A binder for this site on an XRE family transcriptional regulator from Paracoccus faces a mixed surface. Methionines and aromatic rings lie among asparagines and side chains of both charges, so covering the oily parts also means accommodating polar groups that would otherwise face water. All structures and outcomes here are computer predictions of binding, and none is measured.

Target sequence: MDIETKTRLAHLNDMGLAATAIRLRAAFLVTGLGQLKELARAANISRTVLSNALSGSTYPNREVMKYLYRTHRIDFNFIMNGDFSQLPGDVQDRLFPALEVAKNEWDQRENSD

Starting minibinder, 63 residues: VNEDSRLTDEEFARLPQELLQRLRRAGLTSQETLLDAFEALVAAWKKPGSARAVREAMREFIQ

Predicted complex (target, then binder):
């Protein structure tokens, strides 16, 4: 996947709530945990706090950000700014397909409302 | 624009990027520092009179 496509998928330099939520959803897919309650438990946050961040109602809680960085090498620059320059290549290989899934899921959600 | 007024969502939207750029120019780029700074910015945004509070929060991380 070329850099121009990665830049578009990550929404580089968009620190808005919606772009951040899409990137957080992609990171959630990469964890392989599958269920909201599993990520909430792993990050030691409530399901409500996590759900609000995934819906774009709030910015991600610091605890889920710490978990994603510590356990999955997904850093603040990616989640909050779409900047993938510090992501390891193996992490990028999983994240960019997950971004496509997360964006499609997000778009279907907005069309249902 | 009155600095004691509440920031609109549009006015706030540019501040995270500006904070990130200021921190990067200062060499303050550890994950913990970025998390601390951004959490303070968002918390200040929710306060009454948020324009001043947000400006104070951003300045704190540049010293």
């Amino acid at each position: 996947m070329d850099i121009e496509t990665k830049t578009r998928l990550a929404h580089l330099n968009d620190m808005g709530l919606a772009a951040t939520a899409i990137r957080l959803r992609a990171a959630f897919l990469v964890t392989g945990l599958g269920q909201l309650k599993e990520l909430a438990r792993a990050a030691n946050i409530s399901r409500t706090v996590l759900s609000n961040a995934l819906s774009g109602s709030t910015y991600p809680n610091r605890e889920v950000m710490k978990y994603l960085y510590r356990t999955h090498r997904i850093d603040f620059n990616f989640i909050m700014n779409g900047d993938f320059s510090q992501l390891p290549g193996d992490v990028q290989d999983r994240l960019f397909p997950a971004l496509e899934v997360a964006k499609n899921e997000w778009d279907q959600r907005e069309n249902s409302d | 624009v009155n600095e004691d007024s509440r920031l609109t969502d549009e006015e706030f939207a540019r501040l995270p990027q500006e904070l990130l750029q200021r921190l990067r120019r200062a060499g303050l780029t550890s994950q913990e520092t970025l998390l601390d700074a951004f959490e303070a910015l968002v918390a200040a945004w929710k306060k009454p009179g948020s324009a001043r509070a947000v400006r104070e929060a951003m300045r704190e991380f540049i010293q």

The binder's first helix lies along target Asn13, Met15, Asn77, Asn81 and Asp83. Its second helix covers target Tyr59, Met65, Tyr69, Phe76 and Met80 and offers acidic side chains to target Arg62. Every mutation is in the binder, and each mutant is made from and compared with the incumbent, the best design so far.

The first mutant, L35R/F38W/E39D/V42I, alters the second helix. Leu35 rests on target Arg62, Met65 and Phe76, and Phe38 on target Tyr59, Phe76 and Met80, while Glu39 pairs with target Arg62 and Val42 touches target Tyr59. The set is expected to hurt badly, and no reliable bound arrangement emerges. An arginine placed beside target Arg62 may be repelled, though any of the four mutations could contribute.

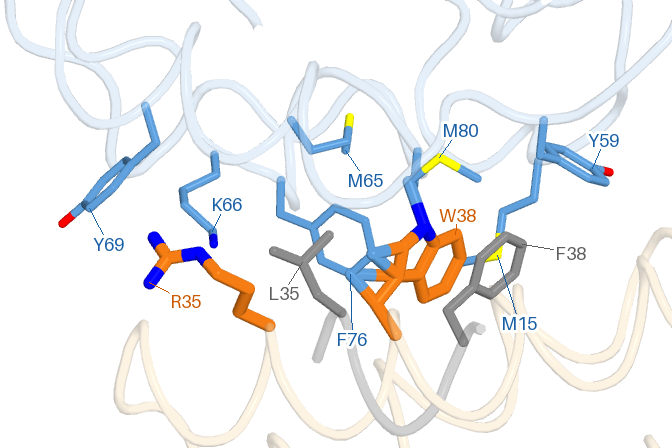
F38W and L35R near target Tyr59, Met65, Phe76 and Met80, with old side chains gray, new ones orange and target residues blue. Throughout, dashed lines are the polar contacts of just the one model drawn; the text goes by what most predictions agree on, which may be fewer bonds.

S5R/Q17A changes a loop serine with no lasting target contact and a first-helix glutamine that hydrogen-bonds to target Asn13 and lies against Met15. This pair is expected to hurt greatly. The binder cannot be placed with confidence; alanine may cover too little of target Met15, but its effect cannot be separated from that of the new arginine.

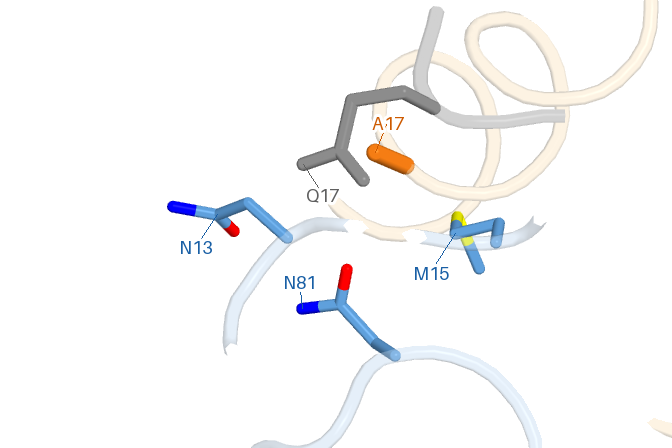
Q17A beside target Asn13, Met15 and Asn81.

In R24K/L34S, the first-helix arginine being replaced hydrogen-bonds to target Asn77 and forms a salt bridge with Asp83, and the second-helix leucine leans on target Phe76. The mutations are expected to hurt severely, and they leave the binding geometry uncertain. Lysine keeps the charge without arginine's spread of hydrogen-bond donors, and serine offers a ring little nonpolar surface, so either loss could matter.

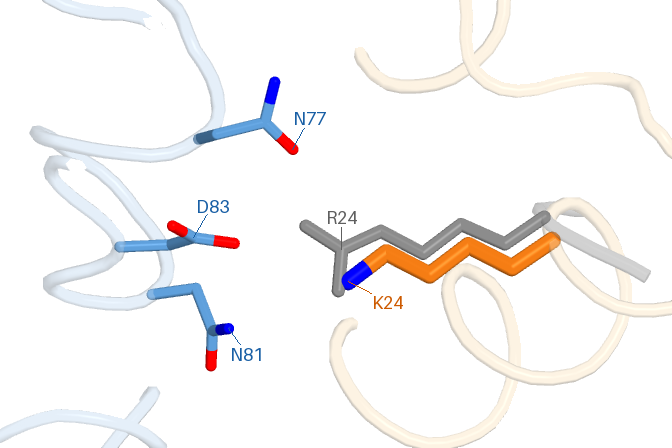
R24K, laid onto the incumbent's pose, with target Asn77, Asn81 and Asp83.

S5A/P16A puts alanine in place of the noncontacting loop residue Ser5 and of Pro16, which touches target Met15 from the first helix. It is expected to help a great deal and becomes the incumbent. Ala16 still meets target Met15. Binder Phe12 and Trp45 now settle against target Tyr59 as binder Val42 eases away, and binder Gln31 leaves target Asp75. Proline lacks the backbone NH used in helical hydrogen bonds, so removing it plausibly lets the helix seat better, although S5A may share the credit.

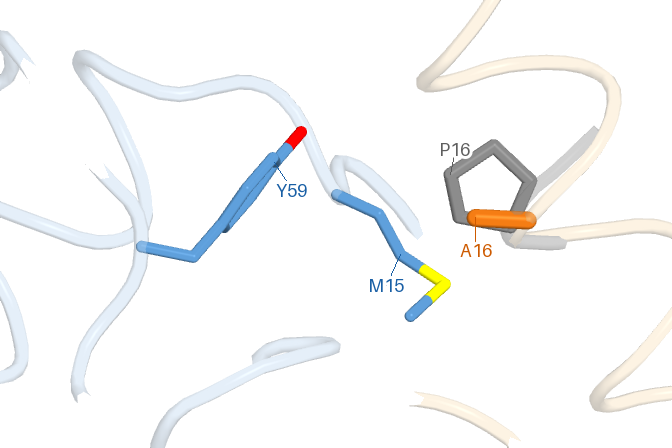
P16A with target Met15 and Tyr59.

With both alanines carried forward, Q31I/L35Y changes two second-helix residues. Gln31 touches target Tyr69 and Phe76 and hydrogen-bonds to the latter's backbone; Leu35 sits among target Arg62, Met65 and Phe76. The pair is expected to hurt. Tyr35 keeps the leucine's partners, but Ile31 has no steady hold on the target. Losing the backbone bond, which isoleucine's side chain cannot make, is a likely cost.

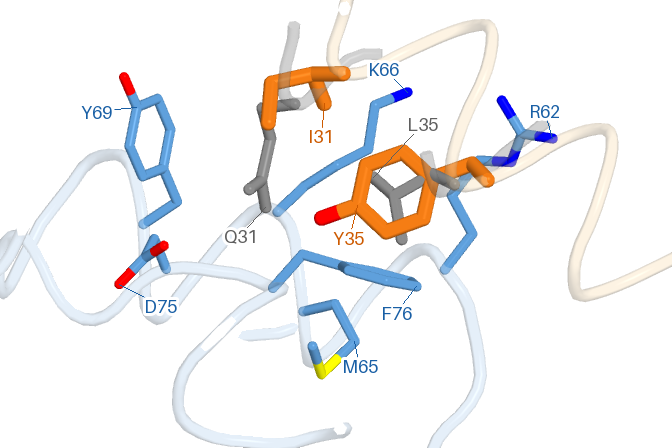
L35Y and Q31I among target Arg62, Met65, Tyr69 and Phe76.

D4S/A16F/Q31N/A51L combines mutations away from the interface, at loop Asp4 and third-helix Ala51, with changes to Ala16 on target Met15 and Gln31 on target Tyr69 and Phe76. Together they are expected to hurt sharply. Phe16 reaches target Met15 and Phe76, and binder Gln17 rearranges its hydrogen bonds. Asn31 retains the backbone bond to target Phe76 but no longer lies against that residue. Bulk at 16 or shorter reach at 31 may disturb the fit.

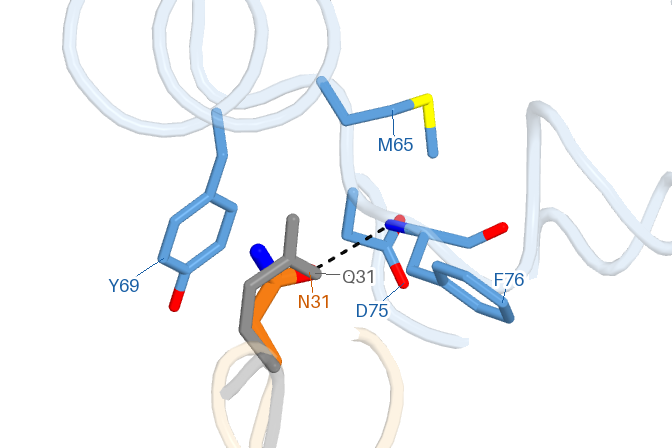
Q31N near target Tyr69, Asp75 and Phe76.

L20K/F38Y acts on both contact helices, where Leu20 touches target Met15 and Asn81, and Phe38 now nestles among target Met15, Tyr59, Phe76 and Met80. The mutant is expected to hurt binding considerably. Lys20 gains a salt bridge to target Asp83 and Tyr38 a hydrogen bond to the backbone of target Pro60, yet both leave target Met15. The new polar bonds probably fail to repay the lost nonpolar contact and the cost of shedding water.

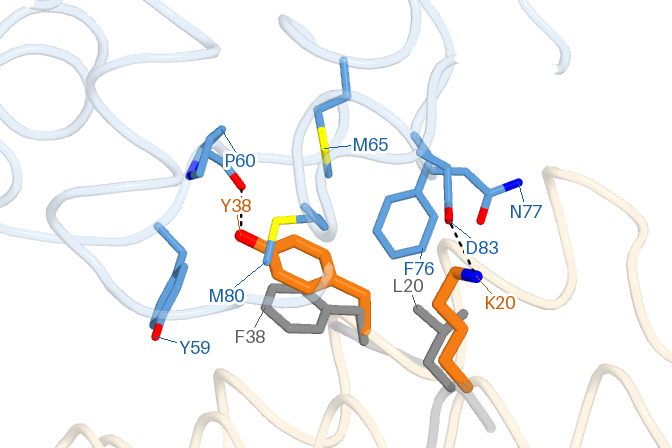
F38Y and L20K with target Tyr59, Pro60, Phe76 and Asp83.

Q17A/F38Y takes away the glutamine that meets target Asn13 and Met15 and adds a hydroxyl to the ring lying among the target's methionines and aromatics. This combination is expected to hurt heavily. Ala17 keeps only target Met15, while Tyr38 loses that methionine and shows no hydrogen bond to the target. An unpaired hydroxyl in an oily spot could be costly, but neither mutation is tested alone.

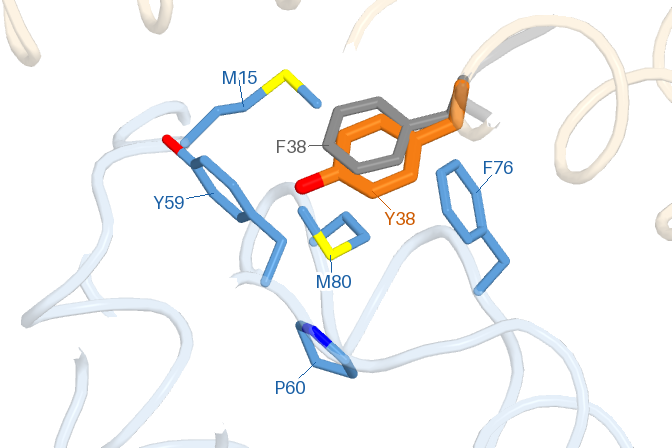
F38Y among target Met15, Tyr59, Phe76 and Met80.

Next is A16L/Q17Y/L35S/V42A. Ala16 and Gln17 share target Met15, with the glutamine also bonding to target Asn13; Leu35 covers target Arg62, Met65 and Phe76, and Val42 only grazes target Tyr59. These changes are expected to hurt a great deal. Leu16 shifts to target Tyr59, Tyr17 keeps only target Met15, and Ser35 only target Phe76. Binder Glu32 also loses its salt bridge. Crowding on one helix and lost coverage on the other offer a plausible explanation.

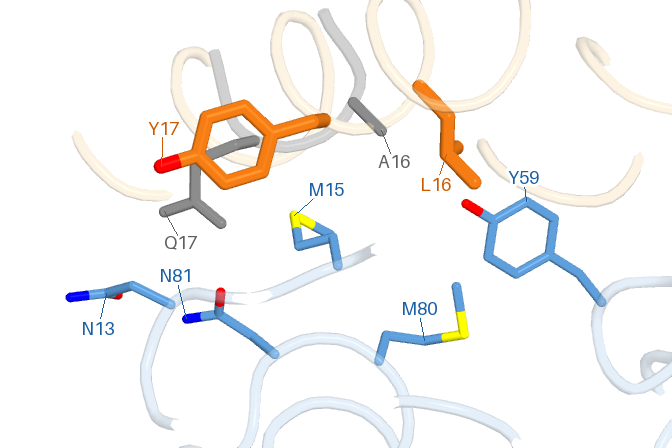
Q17Y and A16L near target Asn13, Met15 and Tyr59.

F12V/Q31Y/D36F/E39G replaces the first-helix ring on target Tyr59, the glutamine at target Tyr69 and Phe76, and two second-helix acids paired with target Arg62. It is expected to hurt badly. No dependable complex is predicted, so the cause is open, but removing two salt bridges and putting flexible glycine in a helix are both reasonable suspects.

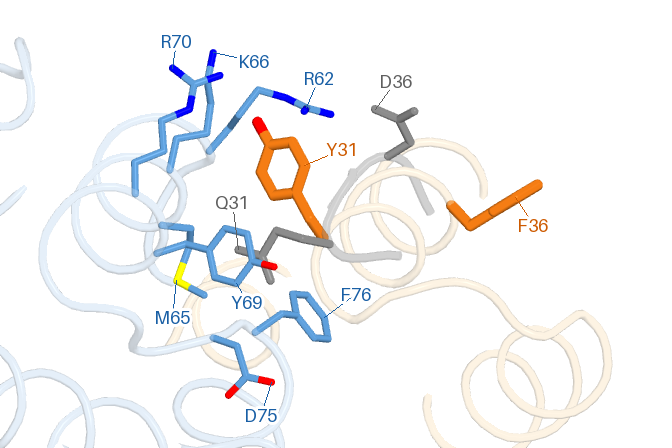
Q31Y and D36F, overlaid on the incumbent's pose, near target Arg62, Tyr69 and Phe76.

Q17E/Q31E/F38N/E39Q alters the glutamines that bond to target Asn13 and the Phe76 backbone, along with Phe38 in the target's nonpolar patch and Glu39 opposite target Arg62. The four are expected to hurt greatly, and the binder's position becomes unclear. Exchanging a large ring for a small amide may strip the middle of the interface, with the charge changes as further possible causes.

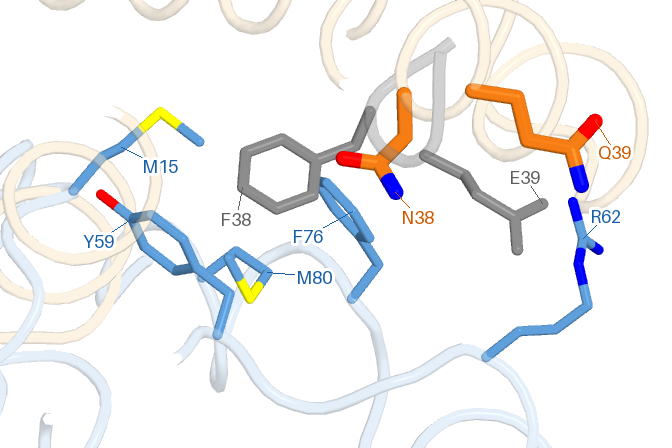
F38N and E39Q, set on the incumbent's pose, with target Tyr59, Arg62, Phe76 and Met80.

In R24A/E32D/L34Q/L35F, the original Arg24 and Glu32 pair with target Asp83 and Arg62 respectively. Both leucines touch target Phe76, and Leu35 also meets target Arg62 and Met65. The result is expected to hurt severely. Ala24 loses contact, whereas Asp32 and Phe35 keep their predecessors' partners and Gln34 adds a hydrogen bond to target Asn77. The missing salt bridge is the most visible cost, though a poorer fit around target Phe76 is also possible.

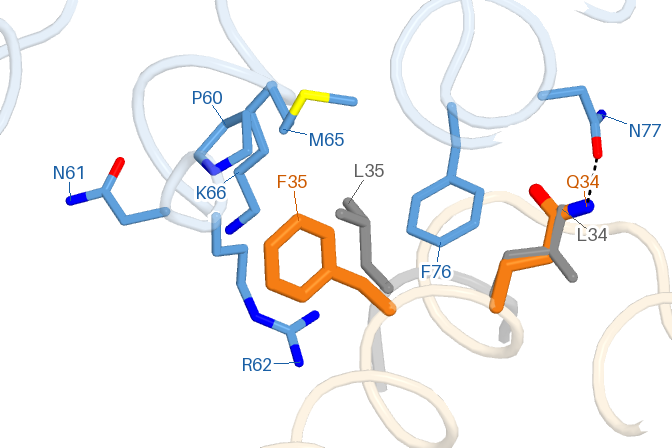
L35F and L34Q beside target Arg62, Met65, Phe76 and Asn77.

D4G/D9P removes two acids: loop Asp4, which has no regular partner, and first-helix Asp9, which touches target Leu17. Predicted binding is essentially unchanged, and the incumbent stays. Gly4 remains clear of the target and Pro9 just brushes target Leu17, suggesting that this peripheral contact matters little. Proline is also generally easier to accommodate near the start of a helix.

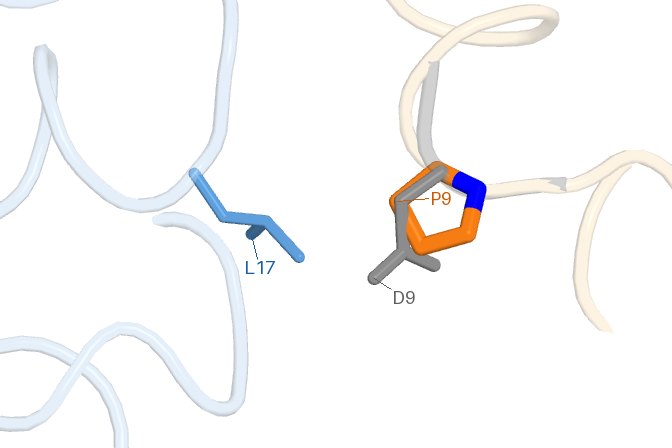
D9P next to target Leu17.

A16R/L35R introduces arginine where Ala16 meets target Met15 and where Leu35 meets target Arg62, Met65 and Phe76. The two are expected to hurt drastically. There is no trustworthy bound structure to inspect, but both put a long, charged side chain onto nonpolar surface, and Arg35 may also repel target Arg62.

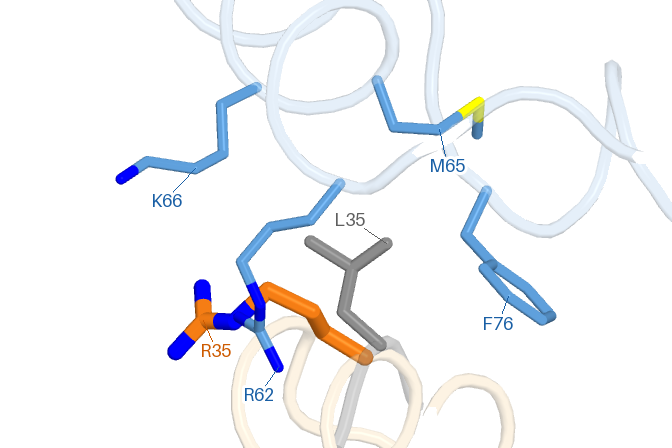
L35R, superposed on the incumbent's pose, with target Arg62, Met65, Lys66 and Phe76.

N2P/R22A changes Asn2 in the opening loop and Arg22 in the first helix, neither in steady contact with the target. The pair is expected to help, and both mutations pass into the new incumbent. Pro2 and Ala22 stay off the target too, so contacts do not explain the gain. An effect on the binder's own fold is possible.

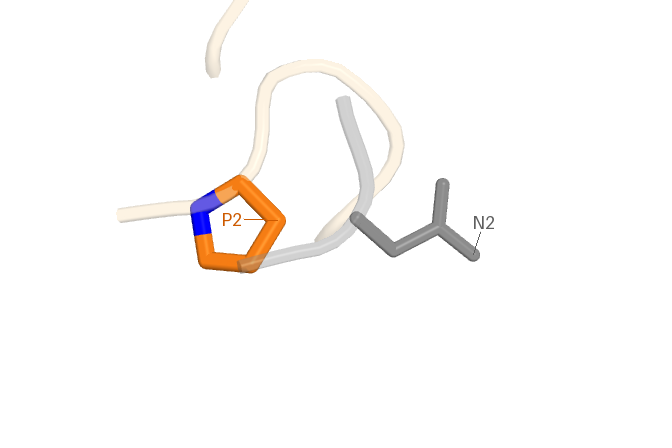
N2P, with no target residue near enough to be drawn.

E11D/A16S/Q17R/S50T varies the noncontacting Glu11 of the first helix and Ser50 of a loop, together with Ala16 on target Met15 and Gln17 on target Asn13 and Met15. It is expected neither to help nor to hurt appreciably, and is not kept. Ser16 holds target Met15, and Arg17 keeps both partners, bonding to the backbone of target Asn13. Binder Phe38 loses target Tyr59 and Met80 while binder Val42 gains that tyrosine. A small residue at 16 and a long one at 17 appear acceptable.

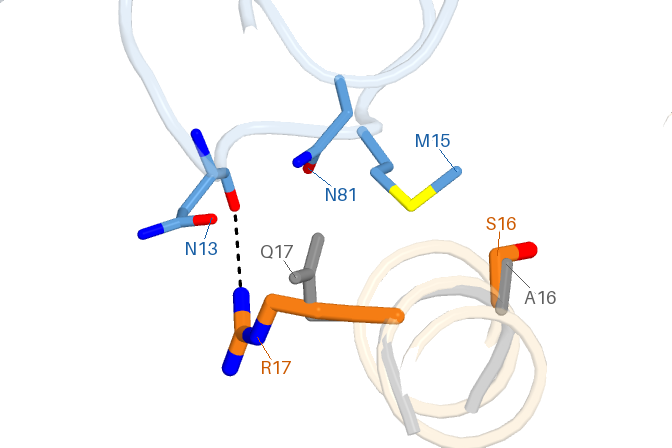
Q17R and A16S by target Asn13, Met15 and Asn81.

Q17I/E32Q replaces the glutamine hydrogen-bonded to target Asn13 and one of the acids paired with target Arg62. Little change in binding is expected, so the incumbent stands. Ile17 touches only target Met15, Gln32 scarcely reaches target Arg62, and binder Arg24 gains a hydrogen bond to target Asn81. Both original polar bonds seem dispensable here, perhaps because target Met15 stays covered and binder Asp36 and Glu39 remain.

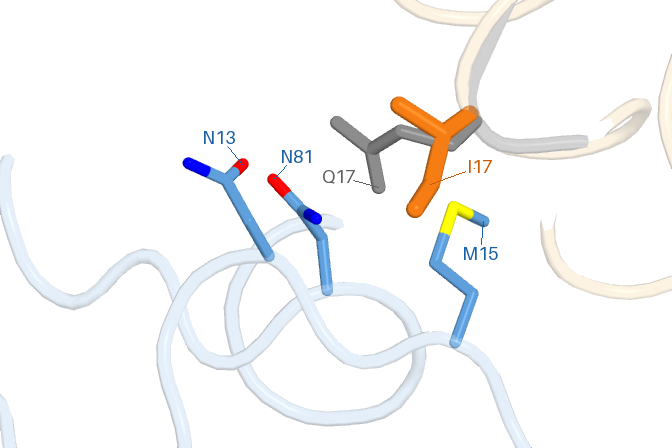
Q17I with target Asn13, Met15 and Asn81.

Q31E/P48S/S50T/E60R puts a charge on the position that touches target Tyr69 and Phe76 and bonds to the Phe76 backbone. Binder Pro48 in the second helix, Ser50 in a loop and Glu60 in the third helix have no steady target partners. This mutant is expected to help and takes over as incumbent. Glu31 preserves the glutamine's contacts and also meets target Asp75, despite their like charges. Binder Ala13 gains target Met15, and binder Glu32 loses its salt bridge. These mixed changes do not clearly explain the gain, which could owe as much to removing a helical proline as to Q31E.

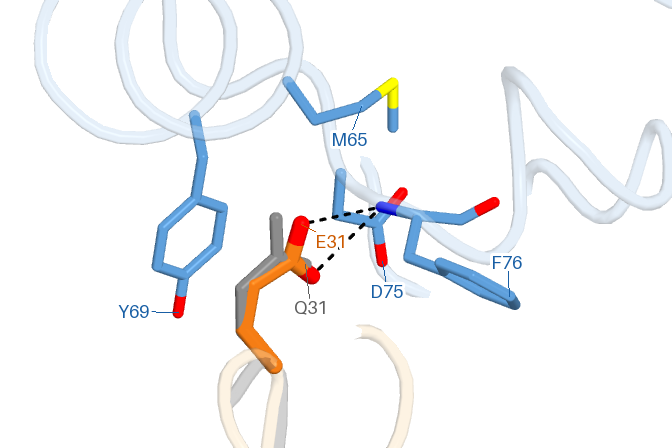
Q31E among target Met65, Tyr69, Asp75 and Phe76.

The best design overall is therefore N2P/S5A/P16A/R22A/Q31E/P48S/S50T/E60R. It is predicted to bind far better than the start, with a confidently modelled interface.

Final sequence: VPEDARLTDEEFARLAQELLQALRRAGLTSEETLLDAFEALVAAWKKSGTARAVREAMRRFIQ

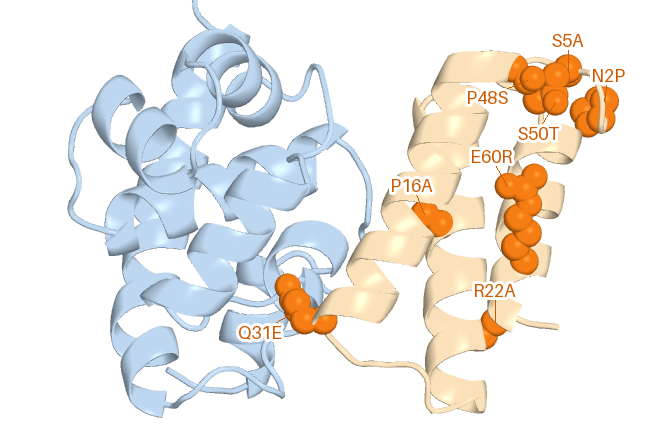
The whole final complex, with the target pale blue, the binder pale orange and side chains that differ from the start as orange spheres.

The predictions favor a nonpolar center, although mutations always come in groups and each position's role is inferred. Binder Phe38 lies among target Met15, Tyr59, Phe76 and Met80, binder Leu34 and Leu35 cover target Phe76, and binder Leu20 covers target Met15. Binder Phe12 and Trp45 add rings against target Tyr59. Binder position 16 does best with a small residue such as alanine, while 17 accepts glutamine, arginine or isoleucine.

Around that center, the favored designs keep binder Arg24 opposite target Asp83, binder Asp36 and Glu39 opposite target Arg62, and glutamine or glutamate at binder position 31 to reach the backbone of target Phe76. The binder's acid at 32 appears optional. The predictions argue against polar or charged replacements for the central leucines and Phe38, even tyrosine for the latter, and against bulk at 16 or alanine at 17. They do not reward an extra hydrogen bond or salt bridge that comes at the expense of the nonpolar center.